# Mutating a minibinder against FlgD

The target was the basal-body rod modification protein FlgD, from Pseudomonadota.

Target sequence: MTTVNGTTSGSSTDSTSSNPTANLTDVSQLQNNFISLMVAQIQYQDPTDPVDSTQFVNQYSQLSQVQSLENLNTIQKNSLVLADNLQNLTAAGLVGHQVMVSADSLSLDAAAIDGQVQLEHASTSTTLKLTSSATGEVTEVALGPQEAGTVMFTVDPEKLGLAPGKYAVEVQTSSGEKPKVEIGGKVSNVRVSSNGPVLDVDGVGSVPFYNIVEFGSGAA

Starting binder: SIEEQKKRVGKLYLLLFLVLFILALQHTPNKKWALRAFDIAIDMYEKLGEEEEANEFREAKKKVEKGEMSRNELFRLLFRMNIETYKELR

Structure prediction before any mutation:
């Protein structure tokens, strides 16, 4: 049993859960004290949430008792609903916080926008390209030679002579790598949609929750 | 088949665990708590046969133990894994 590595003795199968195949399907062997700590964190965030921590723990405990495909299907559907609700809670906690999001476009006004890319390989010539959605005009910003790792940049509309509006953004490298562009902005709003939470991010616009790549949660 | 469905449920439980890990780190991260969370995630990835992901978490755990992993690096890892798993299940 790998309770510090995952699970404890104290759920559906007592202290006898040493069967490796049964351990995967008996996720109720997961660490009860870890789950209890996690549940407390969820309850702290939103006491009016329709997804309740007791229900979450109960769903974990029920997996080991599955005896039919029909019951397993029901558990899967209920667990996916729970995961969607927890994702909404995670996203709602981001309002007012600075995040980095993966984005193909910017929404410029007068304020400078910070961005970055993650390079897997060094690049001898790295270029940021901005294409106006309104005019099609391309503005190139040379970032120069870069080592592998995080490459930071700033888009300053005043210095680059860029009018307010939407711009497609991409980074080109000499290595042939086409990294995802990550843009920093404050989350101003979160909406629920049929495809998951959608964030409104200053300087970017509306992006799916799953475009988030980092956030400065330490500043709360 | 029952085996395929149980594998999907295992991935759903992994997803739920990753969401809880992210939520806990948004509020009051504790190094000892985080290391226990890593061990659980590694075990779940191993049982699902996701060796590359398990190795990524082992390396991240080592960095956290040494104080060499920033809060943002940890969140980036957890968010990426969460989002990838979520997309596979949707």
């Amino acid at each position: 049993m790998t309770t510090v590595n995952g699970t404890t003795s104290g759920s559906s199968t007592d202290s006898t859960s040493s069967n490796p195949t049964a351990n995967l399907t008996d996720v109720s062997q997961l660490q009860n004290n870890f789950i209890s700590l996690m549940v407390a964190q969820i309850q702290y965030q939103d006491p009016t949430d329709p997804v309740d921590s007791t229900q979450f723990v109960n769903q974990y405990s029920q997996l080991s008792q599955v005896q039919s495909l029909e019951n397993l299907n029901t558990i899967q559907k209920n667990s996916l609903v729970l995961a969607d609700n927890l994702q909404n809670l995670t996203a709602a906690g981001l309002v007012g916080h600075q995040v980095m999001v993966s984005a193909d476009s910017l929404s410029l006004d007068a304020a400078a926008i910070d961005g970055q890319v993650q390079l897997e390989h060094a690049s001898t010539s790295t270029t940021l390209k901005l294409t106006s959605s309104a005019t099609g005009e391309v503005t190139e910003v040379a970032l120069g030679p870069q080592e592998a790792g995080t490459v930071m940049f700033t888009v300053d509309p005043e210095k680059l002579g860029l009018a307010p509006g939407k711009y497609a953004v991409e980074v080109q490298t000499s290595s042939g790598e086409k990294p995802k562009v990550e843009i920093g902005g404050k989350v101003s709003n979160v909406r629920v949609s049929s495809n998951g939470p959608v964030l409104d991010v200053d300087g970017v616009g509306s992006v799916p929750f799953y475009n988030i790549v980092e956030f400065g949660s330490g500043a709360a | 088949s029952i085996e395929e469905q149980k594998k999907r449920v295992g991935k759903l439980y992994l997803l739920l665990f990753l969401v809880l890990f992210i939520l806990a780190l948004q509020h009051t991260p504790n190094k000892k708590w985080a290391l226990r969370a890593f061990d659980i995630a590694i075990d779940m990835y191993e049982k699902l046969g996701e060796e590359e992901e398990a190795n990524e978490f082992r390396e991240a755990k080592k960095k956290v133990e040494k104080g060499e992993m920033s809060r943002n690096e940890l969140f980036r890892l957890l968010f990426r894994m969460n989002i990838e798993t979520y997309k596979e299940l949707r």

All structures and binding effects here were computed rather than measured, and may be mistaken.

## Mutant 1

On this prediction, changing binder threonine 28 to asparagine would make binding no different. Neither side chain made a steady target contact from this loop, so exchanging small polar residues probably mattered little. The starting design remained the reference.

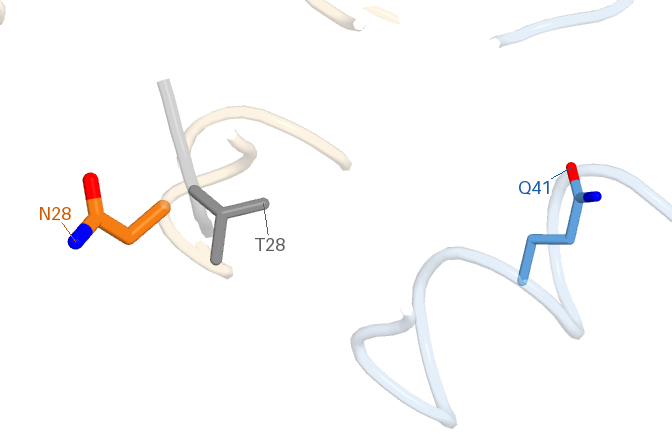
Threonine 28 to asparagine near target Gln41, with the old side chain gray, the new one orange and the target blue. Here and below, any dashes link polar atoms that lie close in one sampled model; the text counts only contacts that most of the models share.

## Mutant 2

With valine 9 to isoleucine and glutamine 26 to asparagine, the mutant was predicted to bind about as well as the reference. In the binder's first helix, Val9 had packed against target Leu63, Leu72 and Gln76, and Gln26 against target Phe215. Both mutations were conservative, but the mutant's placement was uncertain, leaving its contacts unknown. Neither was kept.

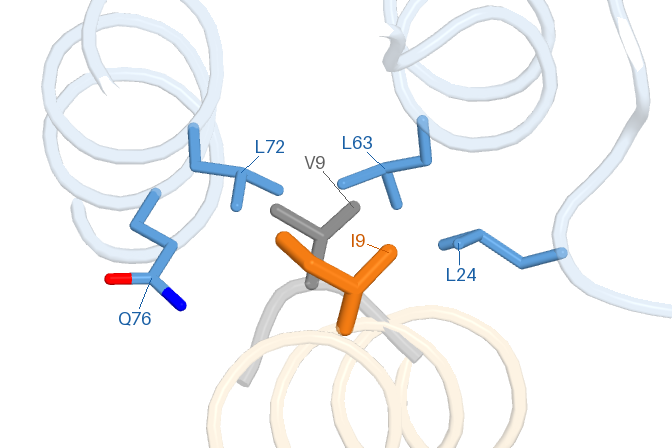
Valine 9 to isoleucine, with target Leu63, Leu72 and Gln76.

## Mutant 3

As a result of leucine 12 to glutamine and aspartate 39 to tyrosine, predicted affinity decreased. Binder Leu12 had lain against target Gln76, Ser79 and Leu80, while Asp39, in the second helix, had no steady partner. Putting an amide where a hydrocarbon had packed may have been the cost, but the mutations came together and gave no reliable pose. Both were dropped.

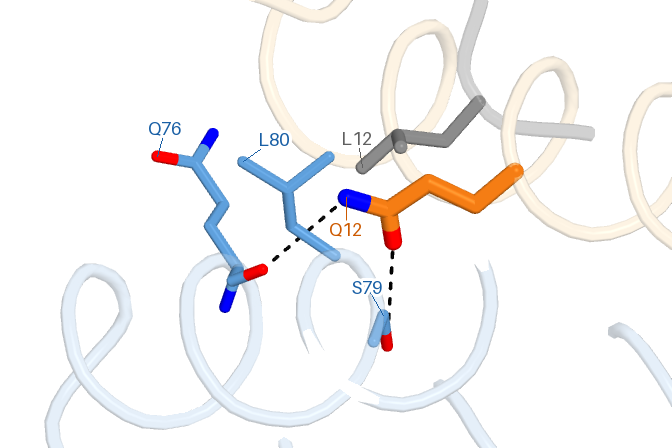
Leucine 12 to glutamine, with target Gln76, Ser79 and Leu80.

## Mutant 4

When tyrosine 86 to phenylalanine and arginine 90 to lysine were introduced, the modelled complex was weaker. Tyr86, in the binder's fourth helix, had rested on target Tyr210, and the terminal Arg90 only grazed the target. The pair removed a hydroxyl and a guanidinium, both hydrogen-bonding groups, but without a dependable structure I could blame neither. The reference stood.

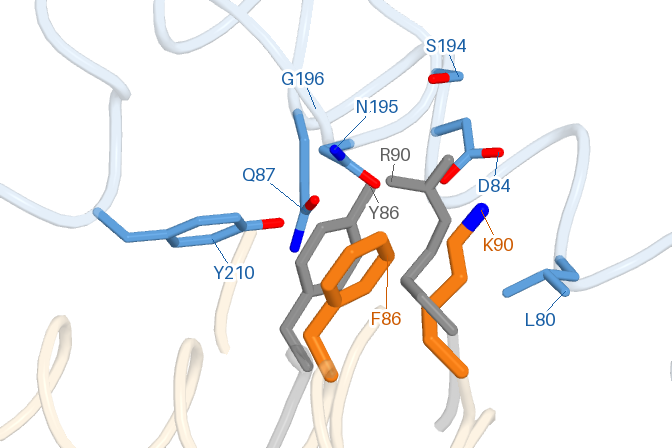
Tyrosine 86 to phenylalanine and arginine 90 to lysine, with target Asp84, Asn195 and Tyr210.

## Mutant 5

With tyrosine 86 to arginine installed, the design was expected to be an inferior binder. The model did not settle on a pose, but this single mutation suggested that a flexible, charged chain was a poor substitute for the phenol beside target Tyr210. Tyrosine stayed.

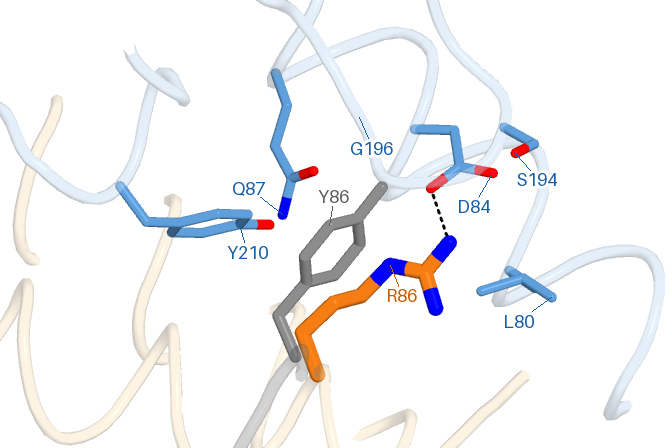
Tyrosine 86 to arginine, with target Asp84, Gln87 and Tyr210.

## Mutant 6

According to the prediction, arginine 71 to serine would make binding stronger. Neither residue, in the fourth helix, touched the target steadily. Elsewhere, binder Tyr13 picked up target Phe34, Ile22 reached target Thr90, and Leu23 traded target Ile42 for Leu89, while contacts with target Glu214 and Phe215 were lost. The effect was presumably indirect, and these shifts did not clearly explain it. This mutant became the reference.

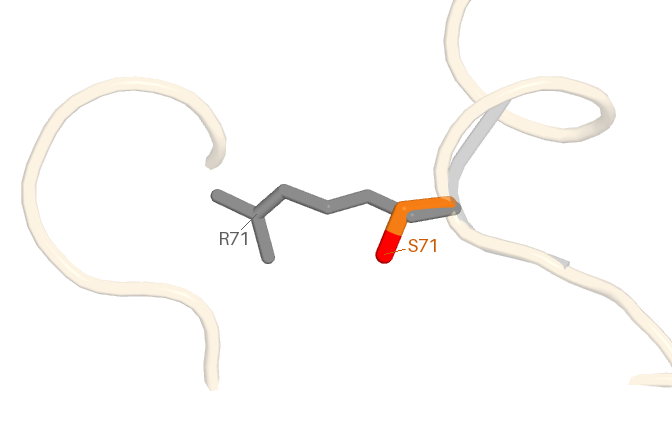
Arginine 71 to serine, with the earlier binder laid onto the mutant's pose and no target residue close enough to draw.

## Mutant 7

Carrying tyrosine 13 to phenylalanine and lysine 87 to arginine, the mutant matched the reference in predicted binding. Binder Phe13 kept the tyrosine's contacts with target Phe34, Tyr60, Leu63 and Ile75, suggesting that the hydroxyl was dispensable in this hydrophobic site. Binder Lys87 had hydrogen-bonded to the backbone of target Tyr210, a residue the arginine merely brushed. Neither mutation was retained.

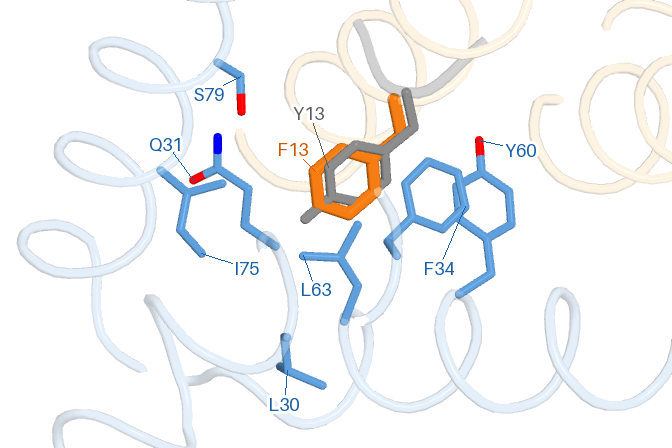
Tyrosine 13 to phenylalanine, with target Phe34, Tyr60, Leu63 and Ile75.

## Mutant 8

Following phenylalanine 21 to valine and leucine 48 to glutamine, computed affinity fell sharply. Binder Phe21 had hardly touched target Ile42, whereas Leu48, in the second helix, had packed against target Tyr60. Glutamine may have suited that ring poorly, or losing the bulky phenylalanine may have disturbed the binder's own packing. No trustworthy pose emerged, and both were discarded.

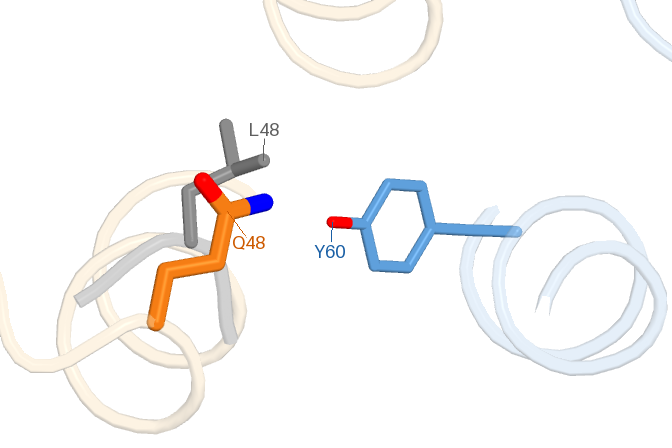
Leucine 48 to glutamine beside target Tyr60, with the mutant laid onto the earlier design's pose.

## Mutant 9

Once leucine 15 to tyrosine was introduced, the complex was predicted to be weaker. Binder Leu15 had sat against Ala83 on a target helix. A large, rigid ring may not have fitted there, although the mutant's pose was too uncertain to show a clash. Leucine stayed.

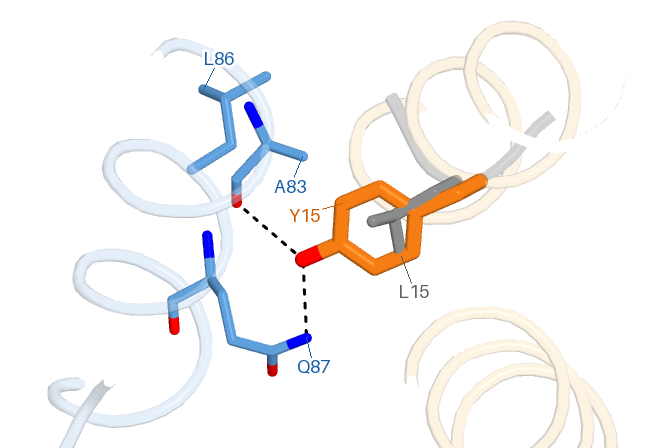
Leucine 15 to tyrosine, with target Ala83, Leu86 and Gln87.

## Mutant 10

With leucine 20 to methionine and tyrosine 86 to phenylalanine in place, the model indicated a poorer binder. In the reference, binder Leu20 packed on target Met38 and Ile42, while Tyr86 touched target Phe209 and hydrogen-bonded to target Asp84. Phenylalanine could not supply that bond, which would also fit mutant 4, but it was never tested alone and the pose here was unresolved. Neither went forward.

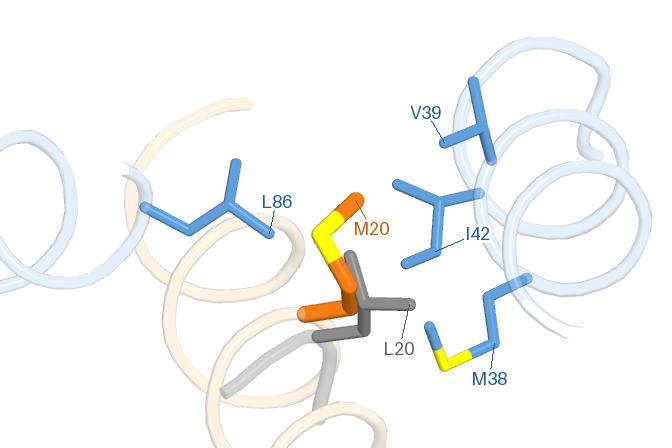
Leucine 20 to methionine, with target Met38, Val39, Ile42 and Leu86.

## Mutant 11

On this prediction, lysine 6 to phenylalanine with arginine 80 to serine would weaken binding. Early in the first helix, binder Lys6 had hydrogen-bonded to the backbone of target Ser64 and Val66 and leaned on target Leu72. Binder Arg80 had only skimmed target Phe215. The ring may have been too bulky at position 6, though no reliable structure showed it and the serine could have contributed. Both were dropped.

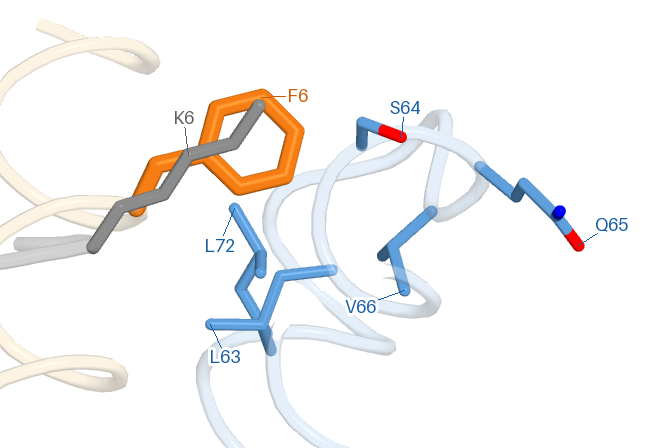
Lysine 6 to phenylalanine, with target Ser64, Val66 and Leu72.

## Mutant 12

The mutant combining lysine 6 to isoleucine and tryptophan 33 to alanine was computed to bind much like the reference. Binder Ile6 gave up the backbone hydrogen bonds but packed against target Leu63, Ser64 and Leu72, so their loss alone seemed unlikely to explain mutant 11. Binder Trp33 had covered target Ile42, Gln45 and Val51 and hydrogen-bonded to Gln45, and alanine kept almost none of this. Either those contacts counted for little or the mutations offset each other. The reference was unchanged.

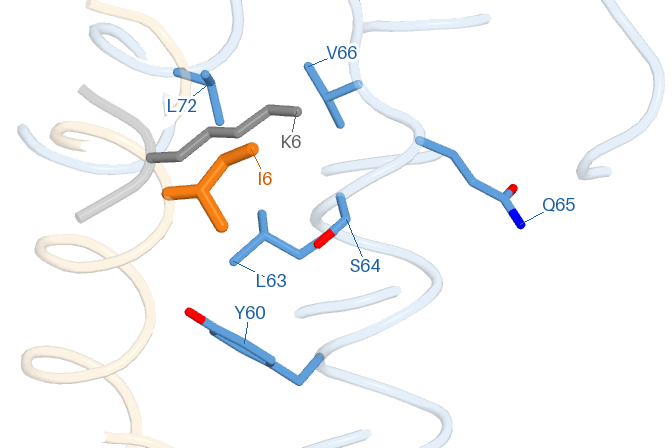
Lysine 6 to isoleucine, with target Leu63, Ser64, Val66 and Leu72.

## Mutant 13

As a result of valine 19 to leucine and asparagine 72 to aspartate, predicted affinity increased. Binder Val19 had touched target Leu86 and Thr90, and the longer leucine also reached target Ala83 and Gln87. Binder residue 72 was marginal before and after, grazing target Ala219 and then His97. Fuller packing along the target helix seemed the likelier cause, though it was not isolated. Both mutations entered the reference.

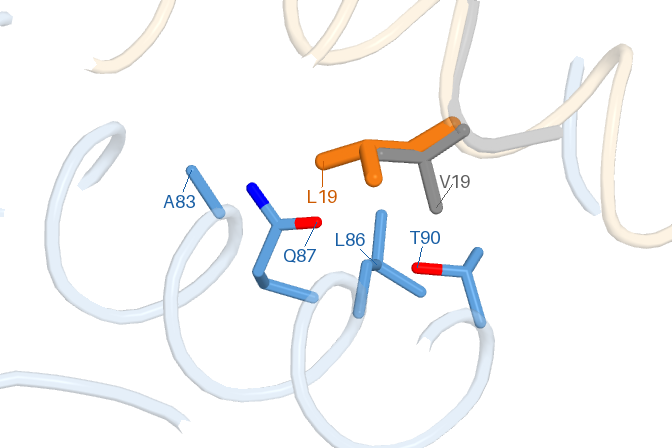
Valine 19 to leucine, with target Ala83, Leu86, Gln87 and Thr90.

## Mutant 14

When leucine 16 to isoleucine and isoleucine 83 to asparagine were introduced, the modelled complex was much tighter. Binder Ile16 retained target Ile35, Ser79, Leu82 and Ala83 and added Leu86. Binder Ile83 had packed among target Phe209, Tyr210, Ile212 and Phe215, whereas Asn83 hydrogen-bonded to the backbone of target Tyr210 and Ile212. An amide could satisfy main-chain groups that a hydrocarbon could only cover, which plausibly helped, but the credit belonged to the pair. Both were carried forward.

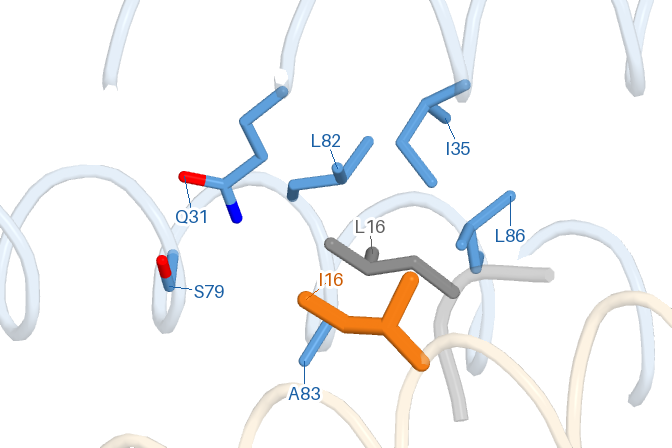
Leucine 16 to isoleucine, with target Ile35, Ser79, Leu82, Ala83 and Leu86.

## Mutant 15

With leucine 23 to asparagine and glutamine 26 to isoleucine installed, the design was expected to be an equivalent binder. Binder Asn23 lost the leucine's contact with target Leu89 but hydrogen-bonded to target Thr90. Binder Ile26 stayed on target Phe215 but lost the glutamine's bond to the backbone of target Thr90. The two exchanges may have cancelled, and neither was kept.

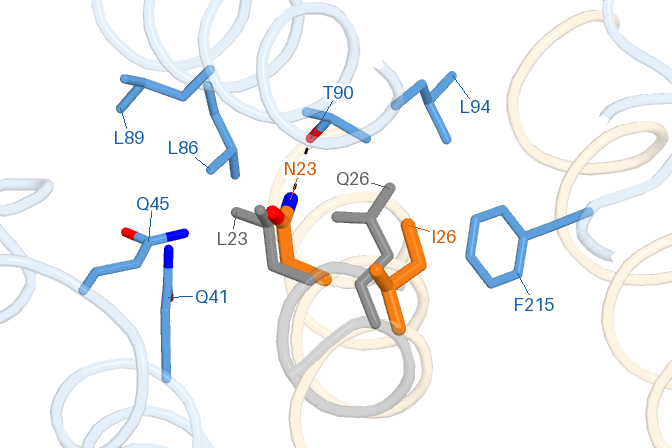
Leucine 23 to asparagine and glutamine 26 to isoleucine, with target Leu89, Thr90 and Phe215.

## Mutant 16

By this calculation, tyrosine 13 to isoleucine would make binding far weaker. Binder Tyr13 had packed on target Gln31, Tyr60 and Leu63. Isoleucine kept the last two and touched target Phe34 and Leu82, while binder Ile22, His27 and Met44 each lost a contact. Since phenylalanine had been tolerated, I inferred that the site needed a broad aromatic ring rather than hydrophobicity alone. Tyrosine stayed.

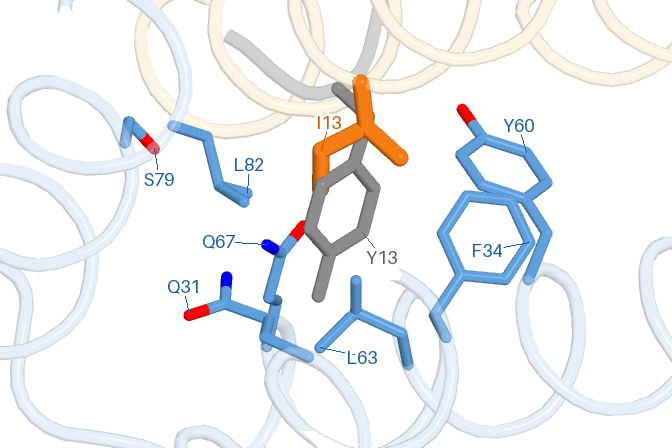
Tyrosine 13 to isoleucine, with target Gln31, Phe34, Tyr60, Leu63 and Leu82.

## Mutant 17

Set against the reference, the mutant with leucine 12 to isoleucine and phenylalanine 75 to serine was predicted to bind tighter. Binder Ile12 kept the leucine's partners, target Gln76, Ser79 and Leu80. Binder Phe75 had packed on target Phe215, and the small serine preserved that contact, added target Glu214 and hydrogen-bonded to the Phe215 backbone. Pairing with the main chain again looked helpful, though the isoleucine might have contributed. This became the reference.

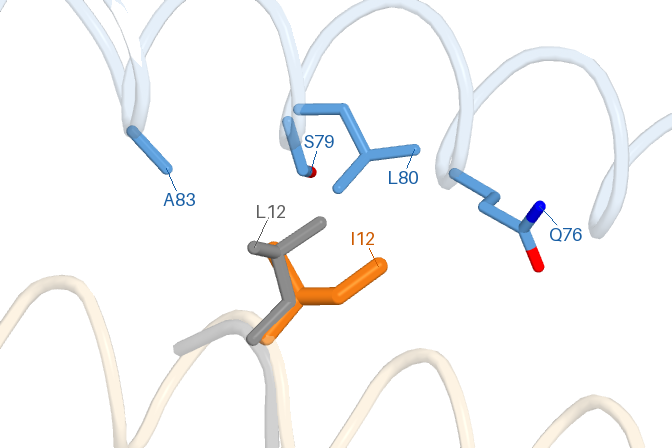
Leucine 12 to isoleucine, with target Gln76, Ser79, Leu80 and Ala83.

## Mutant 18

After tyrosine 13 to leucine and tyrosine 86 to valine, predicted affinity dropped steeply. The binder adopted a different pose, with Leu13 on target Leu82 and Ala83 instead of Gln31, Gln59, Tyr60 and Leu63. Binder Val86 lost target Tyr210 and scarcely reached target Gln87. Either missing ring could have been responsible, since both positions had been sensitive before. Neither mutation was kept.

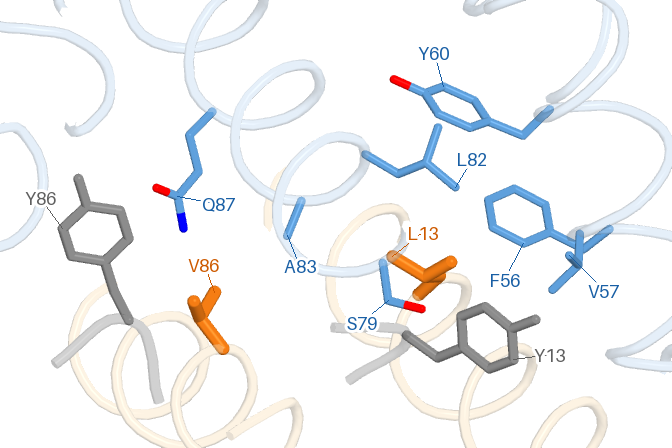
Tyrosine 13 to leucine and tyrosine 86 to valine, with target Tyr60, Leu82, Ala83 and Gln87.

## What FlgD wanted from a binder

Mutant 17 was the best design, with a confidently modelled interface and far stronger predicted binding than the start. It carried Ile12, Ile16, Leu19, Ser71, Asp72, Ser75 and Asn83.

Final binder: SIEEQKKRVGKIYLLIFLLLFILALQHTPNKKWALRAFDIAIDMYEKLGEEEEANEFREAKKKVEKGEMSSDELSRLLFRMNNETYKELR

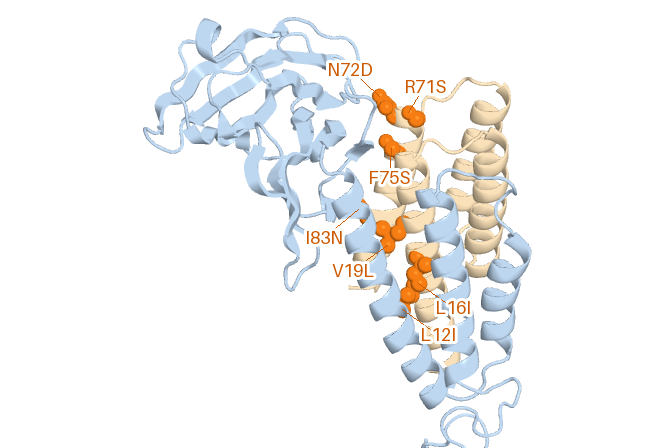
The whole final complex, with the target pale blue, the binder pale orange and side chains that differ from the start as orange spheres.

Along the binder's first helix, the predictions favored an aromatic ring at 13, against target Tyr60 and Leu63, and branched aliphatic residues at 12, 16 and 19, lining the target helix from Gln76 to Gln87. Positions 6, 23, 26 and 33 appeared more forgiving.

On the fourth helix, they favored serine at 75 and asparagine at 83, bonding to the target backbone at Tyr210, Ile212 and Phe215, though each arrived with a second mutation. Tyrosine was preferred at 86 and, away from the interface, serine over arginine at 71. Binder Phe79 packed among target Phe209, Ile212 and Phe215, and Arg76 formed salt bridges with target Glu182 and Glu214, but neither was varied. Binder Asp72 ended near the like-charged target Glu214, so its merit was doubtful.

The predictions argued most clearly against an aliphatic residue at binder position 13, tyrosine at 15 and arginine at 86. On the less certain evidence of paired mutations, they also discouraged glutamine at 12 or 48, phenylalanine at 6 and a smaller side chain at 21.